# Side-chain changes at an antibody interface with NapD

The target was the chaperone NapD from Aeromonadaceae.

Target sequence: MTEHEWHVASLVVYCRPEHMQAAMDAITRLEGVEVPVSSDQGKLVVAIEGPSKRGVVDAIDRIALLDGILSTTLIYHEFAELEAGEEQQ

Starting antibody Fv, with heavy (HC) and light (LC) chains each numbered sequentially: VH: QVQLVQSGAEVKKPGSSVKVSCKASGYTSIHNLISWVRQAPGQGLEYLGYIAPGLDITNYNEKFKGRVTITADKSTSTAYMELSSLRSEDTAVYYCARGNAITSLKDNTFVWGQGTMVTVSS VL: DVVMTQSPLSLPVTLGQPASISCRSSQSILWTAGNNPLNWFQQRPGQSPRRLIYKASTRSSGVPDRFSGSGSGTDFTLKISRVEAEDVGVYYCMQNIHGFYTFGQGTKLEIK

All structures and binding outcomes below came from a structure prediction model, and none was measured experimentally.

## The light-chain contacts and CDR-H2

The first trial, LC p.His98Gln in CDR-L3, was predicted to be beneficial. Histidine had rested against NapD Met24 and hydrogen-bonded to the Val35 backbone. Glutamine kept the Met24 packing and formed hydrogen bonds with NapD Gln21, Asp25, Thr28 and the Met24 backbone, while its own backbone bonded to Ser38. Its flexible amide, both donor and acceptor, probably suited this polar helix well enough to outweigh a lost backbone bond between LC Gly99 and NapD Pro36. The variant became the running best.

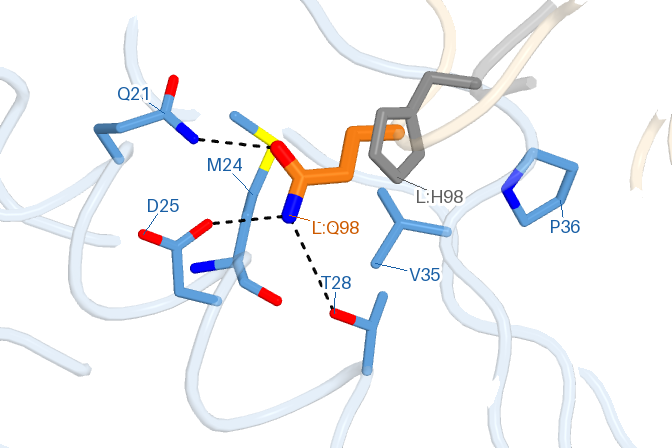
LC p.His98Gln, with the old side chain in gray, the new one in orange, and NapD residues including Gln21, Met24, Asp25 and Thr28 in blue. Dashes in these pictures mark polar contacts in a single prediction; the text counts only contacts that most of the models share.

Combining HC p.Asp56Ile with LC p.Thr32Lys gave a design that ranked far worse than the running best. HC residue 56 only grazed NapD Lys43 in either form. In CDR-L1, lysine bonded to the backbone of NapD Thr28 and Arg29, whereas threonine had engaged that of Arg29 and Leu30. Hydrogen bonds from HC Asn59 to NapD Ser38 and from LC Gln98 to NapD Gln21 disappeared. This trial alone could not apportion the loss, and neither change was kept.

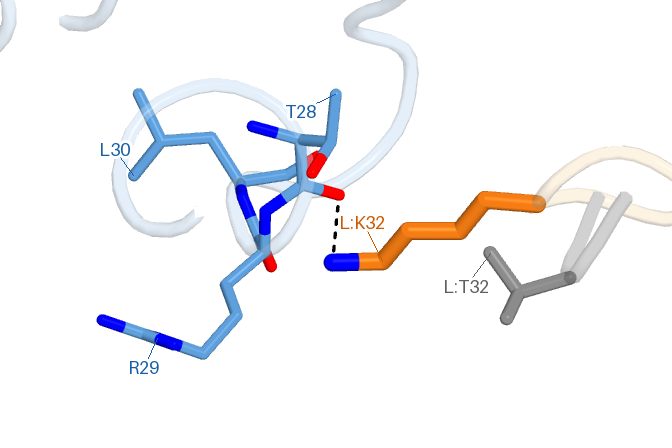
LC p.Thr32Lys beside NapD Thr28, Arg29 and Leu30, with the old binder superposed on the new pose.

## The heavy-chain loops

HC p.Leu105Ile, in CDR-H3, was predicted to be neutral. Leucine had packed against the NapD strand residues Val8 and Tyr76, whereas isoleucine made only marginal contact with Trp6, Val8, Glu78 and Ala80. The looser fit carried no evident cost, suggesting that exact shape mattered little here. Leucine was retained.

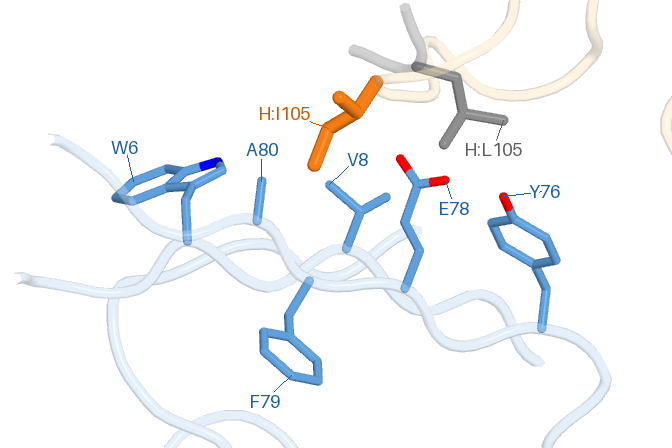
HC p.Leu105Ile among NapD Trp6, Val8, Tyr76, Glu78 and Ala80.

With HC p.Asp56Ile alone, the modelled interface deteriorated sharply, and the antibody could no longer be placed reliably. This change was therefore sufficient to account for the earlier paired loss, although the effect of LC Lys32 remained unknown. The aspartate's faint contact with NapD Lys43 did not explain so large an effect; it may have supported the CDR-H2 conformation or offered longer-range attraction. It stayed in place.

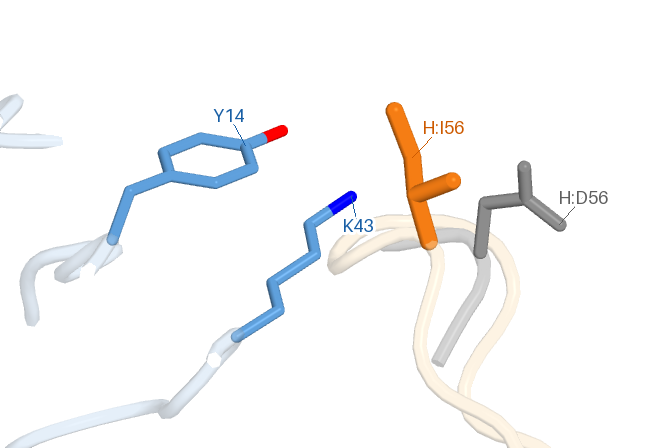
HC p.Asp56Ile near NapD Tyr14 and Lys43, with the variant superposed on the earlier pose.

The adjacent change, HC p.Leu55Asn, was computed to be strongly unfavorable and was discarded. Leucine had lain against NapD Ile75 while its backbone bonded to Lys43, but the variant yielded no dependable binding geometry. Asparagine is similar in size to leucine, so the likelier difficulty was a polar amide facing a hydrophobic strand surface.

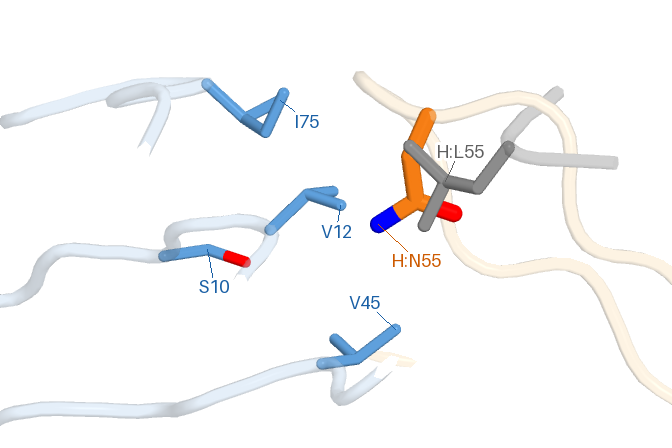
HC p.Leu55Asn with NapD Ser10, Val12, Val45 and Ile75.

In CDR-H3, HC p.Ile102Val ranked about level with the running best. Isoleucine had touched NapD Ser10 and Ala47, and valine, one carbon smaller, reached only Ala47. Nearby, HC Leu105 gained contact with NapD Glu78. Either branched hydrophobic residue appeared adequate, and the change was not adopted.

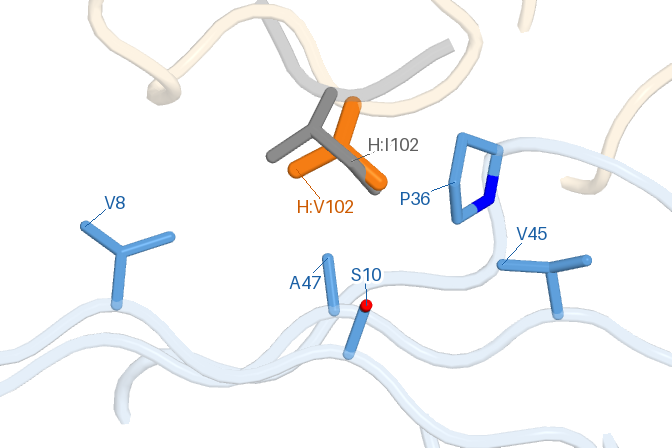
HC p.Ile102Val facing NapD Val8, Ser10, Val45 and Ala47.

The HC p.Ser104Asp variant was predicted to bind far worse and was set aside. Serine had sat at the fringe of NapD Val8, Glu49 and Gln88, and aspartate brought a negative charge close to Glu49. The antibody shifted, HC Tyr50 and HC Asn59 lost their bonds to the NapD Ser38 backbone, and HC Ile57 left NapD Val37. Repulsion at a peripheral position had plausibly disturbed contacts in another loop.

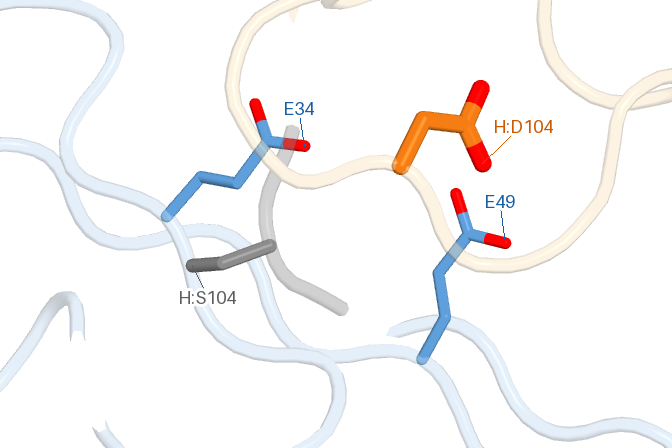
HC p.Ser104Asp near NapD Glu34 and Glu49, with the old binder superposed on the new pose.

HC p.Tyr50Trp, in CDR-H2, was predicted to be highly deleterious. Tyrosine had both covered NapD Val37 and hydrogen-bonded to the Ser38 backbone, whereas tryptophan gave no credible complex. The bulkier indole lacks the hydroxyl and probably could not reproduce this pairing of contacts. The running best kept its tyrosine.

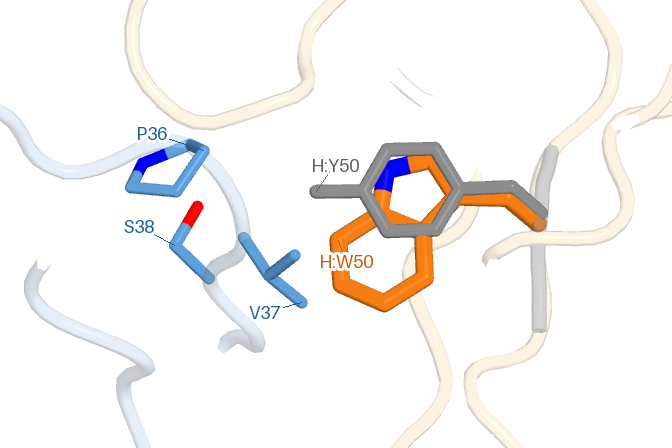
HC p.Tyr50Trp beside NapD Pro36, Val37 and Ser38, with the variant superposed on the earlier pose.

## CDR-L1 and CDR-H2 along the NapD loop

LC p.Trp31Asp ranked far worse and was rejected. The tryptophan in CDR-L1 had packed against NapD Thr28 and Glu34, and with aspartate the antibody's placement became uncertain. The change removed a broad aromatic surface and introduced a carboxylate where Glu34 could repel it, and either effect may have contributed.

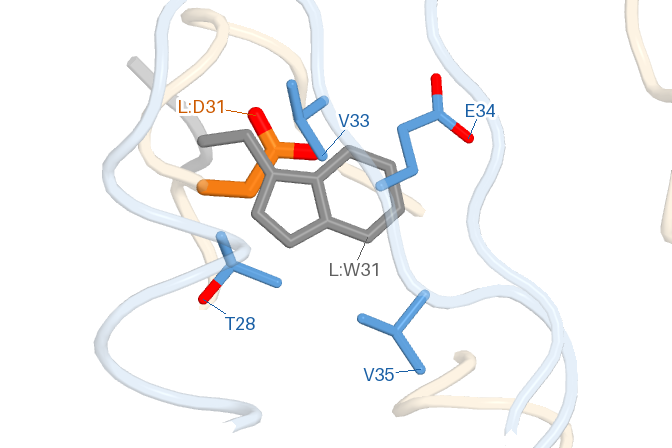
LC p.Trp31Asp with NapD Thr28, Val33, Glu34 and Val35, the variant being superposed on the earlier pose.

After HC p.Ile57Thr, the modelled interface deteriorated severely. Isoleucine had spanned NapD Val37 and Lys43, but threonine scarcely reached Lys43. The pose moved, breaking the salt bridge from framework residue HC Lys65 to NapD Asp40 and separating LC Trp31 from NapD Glu34. Since both side chains are β-branched, isoleucine's greater nonpolar bulk seemed to be what steadied the complex, and it was retained.

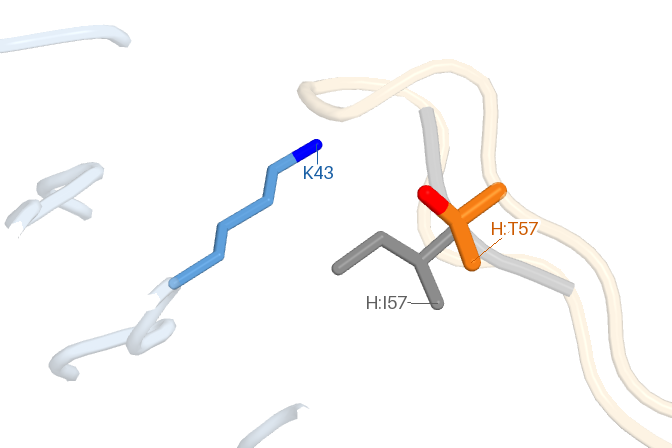
HC p.Ile57Thr beside NapD Lys43, with the old binder superposed on the new pose.

LC p.Trp31Tyr ranked far better and was carried into the running best. Tyrosine preserved the packing against NapD Thr28 and Glu34 and added a hydrogen bond to the Val35 backbone. Together with the aspartate result, this suggested that the site favored an aromatic ring, particularly one whose hydroxyl could reach the exposed main chain of the loop.

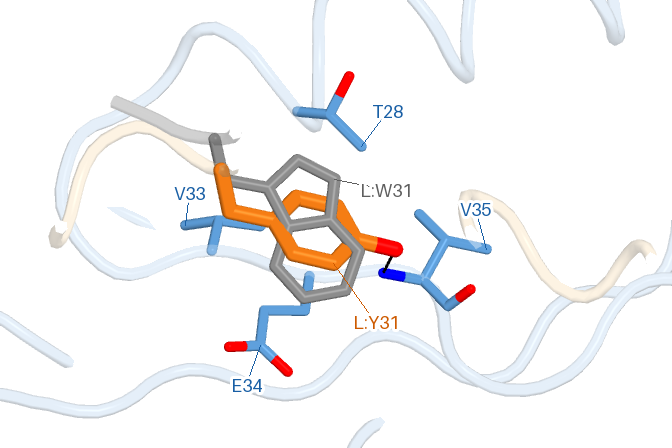
LC p.Trp31Tyr with NapD Thr28, Val33, Glu34 and Val35.

## CDR-H3 and the light-chain loops

HC p.Ala101Phe was computed to be neutral and was not taken forward from this trial. Alanine had only brushed NapD Pro36 and Val37, while phenylalanine packed against both and against Val45. HC Leu55 gained contact with NapD Val12, but HC Ile102 lost NapD Ser10. The hydrophobic patch evidently had room for a ring, yet filling it brought no clear advantage.

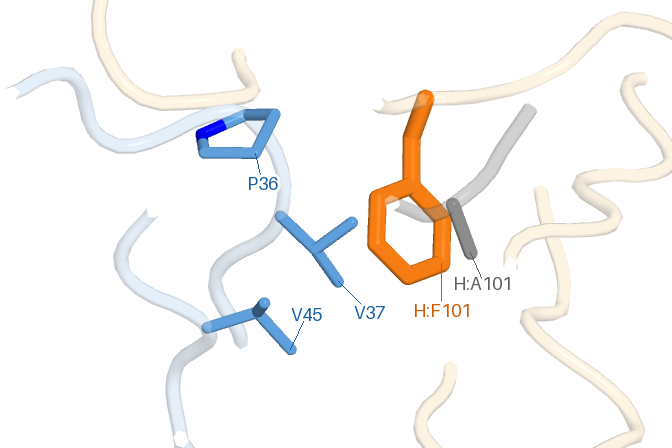
HC p.Ala101Phe against NapD Pro36, Val37 and Val45, with the old binder superposed on the new pose.

A variant carrying LC p.Tyr31Asp and LC p.Gln98Arg was predicted to bind worse, so the running best stood. Aspartate gave up the tyrosine's packing and hydrogen bond and lay near the like charge of NapD Glu34, which lost its bond to LC Asn35. Arginine formed a salt bridge with NapD Asp25 and still engaged Met24 and Thr28, but no longer Gln21. The earlier result at LC position 31 made aspartate the likelier cause, although arginine was not tested alone.

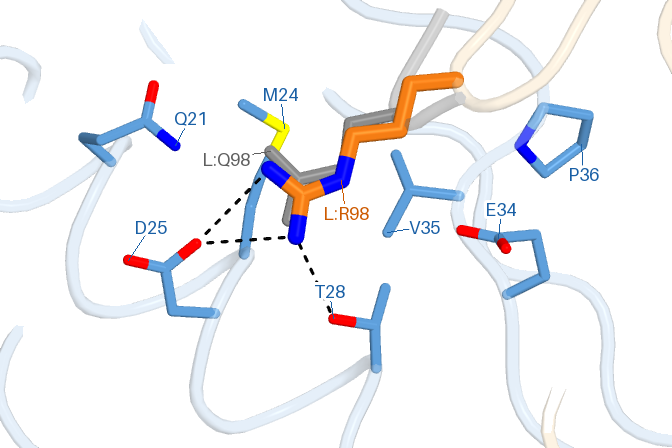
LC p.Gln98Arg among NapD Gln21, Met24, Asp25 and Thr28.

Together, HC p.Ser104Thr and LC p.Ala33Asp were predicted to be strongly deleterious, and both were dropped. The serine had lightly touched NapD Val8, and the alanine had sat against Gly32. No trustworthy pose emerged to show what replaced these contacts. Aspartate may have been repelled by NapD Glu31 and Glu34, or threonine may have crowded CDR-H3, but their effects could not be separated.

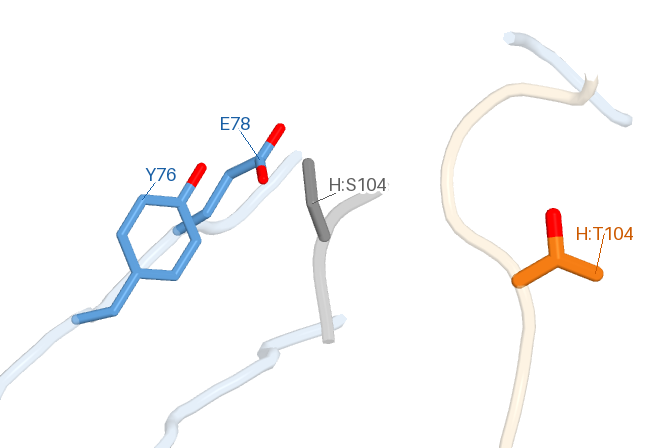
HC p.Ser104Thr near NapD Tyr76 and Glu78, with the variant superposed on the earlier pose.

When HC p.Ala101Phe was paired with LC p.Ala33Thr, the modelled interface improved, and both changes entered the running best. Phenylalanine again covered NapD Pro36, Val37 and Val45. Threonine extended the alanine's contact with NapD Gly32 to Val33 and Glu34, and hydrogen-bonded to Glu34. Because phenylalanine alone had been neutral, the gain probably came from threonine offering an uncharged donor to this acidic loop, although it might have depended on both changes.

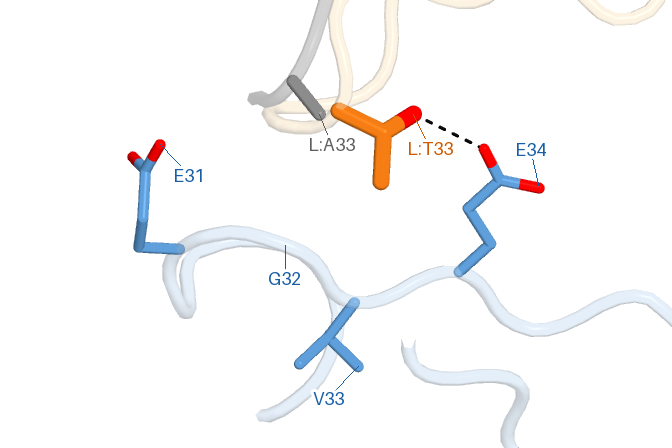
LC p.Ala33Thr along NapD Glu31, Gly32, Val33 and Glu34.

## The interface as a whole

The best design overall carried HC p.Ala101Phe, LC p.Trp31Tyr, LC p.Ala33Thr and LC p.His98Gln. It ranked far better than the start, and its interface was predicted with confidence.

Final sequence: VH: QVQLVQSGAEVKKPGSSVKVSCKASGYTSIHNLISWVRQAPGQGLEYLGYIAPGLDITNYNEKFKGRVTITADKSTSTAYMELSSLRSEDTAVYYCARGNFITSLKDNTFVWGQGTMVTVSS VL: DVVMTQSPLSLPVTLGQPASISCRSSQSILYTTGNNPLNWFQQRPGQSPRRLIYKASTRSSGVPDRFSGSGSGTDFTLKISRVEAEDVGVYYCMQNIQGFYTFGQGTKLEIK

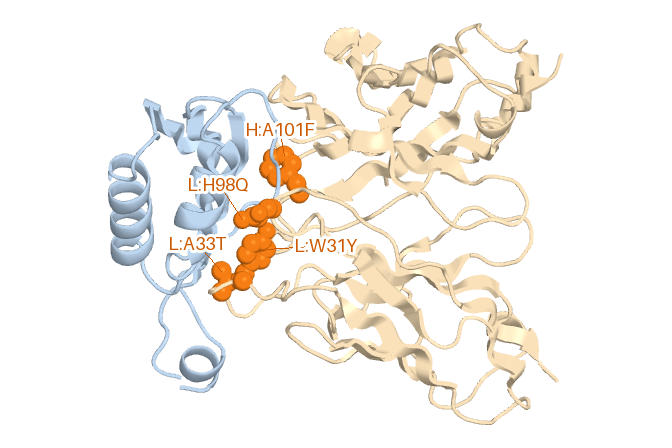
The final complex, with NapD in pale blue, the antibody in pale orange, and side chains that differ from the start as orange spheres.

On the light chain, the predictions favored uncharged side chains that combined packing with hydrogen bonding. LC Gln98 served the NapD helix from Gln21 to Thr28, aromatic LC Tyr31 reached the NapD Val35 backbone, and small, polar LC Thr33 engaged NapD Glu34.

On the heavy chain, they favored HC Tyr50 at NapD Val37 and Ser38, aliphatic residues at HC positions 55 and 57, and retention of HC Asp56 despite its sparse contacts. HC positions 101, 102 and 105 tolerated the hydrophobic alternatives tried, while HC position 104 was best left as serine, which bonded to NapD Glu49 in the final model. The predictions argued against acidic side chains near NapD Glu34 or Glu49, polar replacements for the aliphatic CDR-H2 contacts, and a larger ring at HC position 50.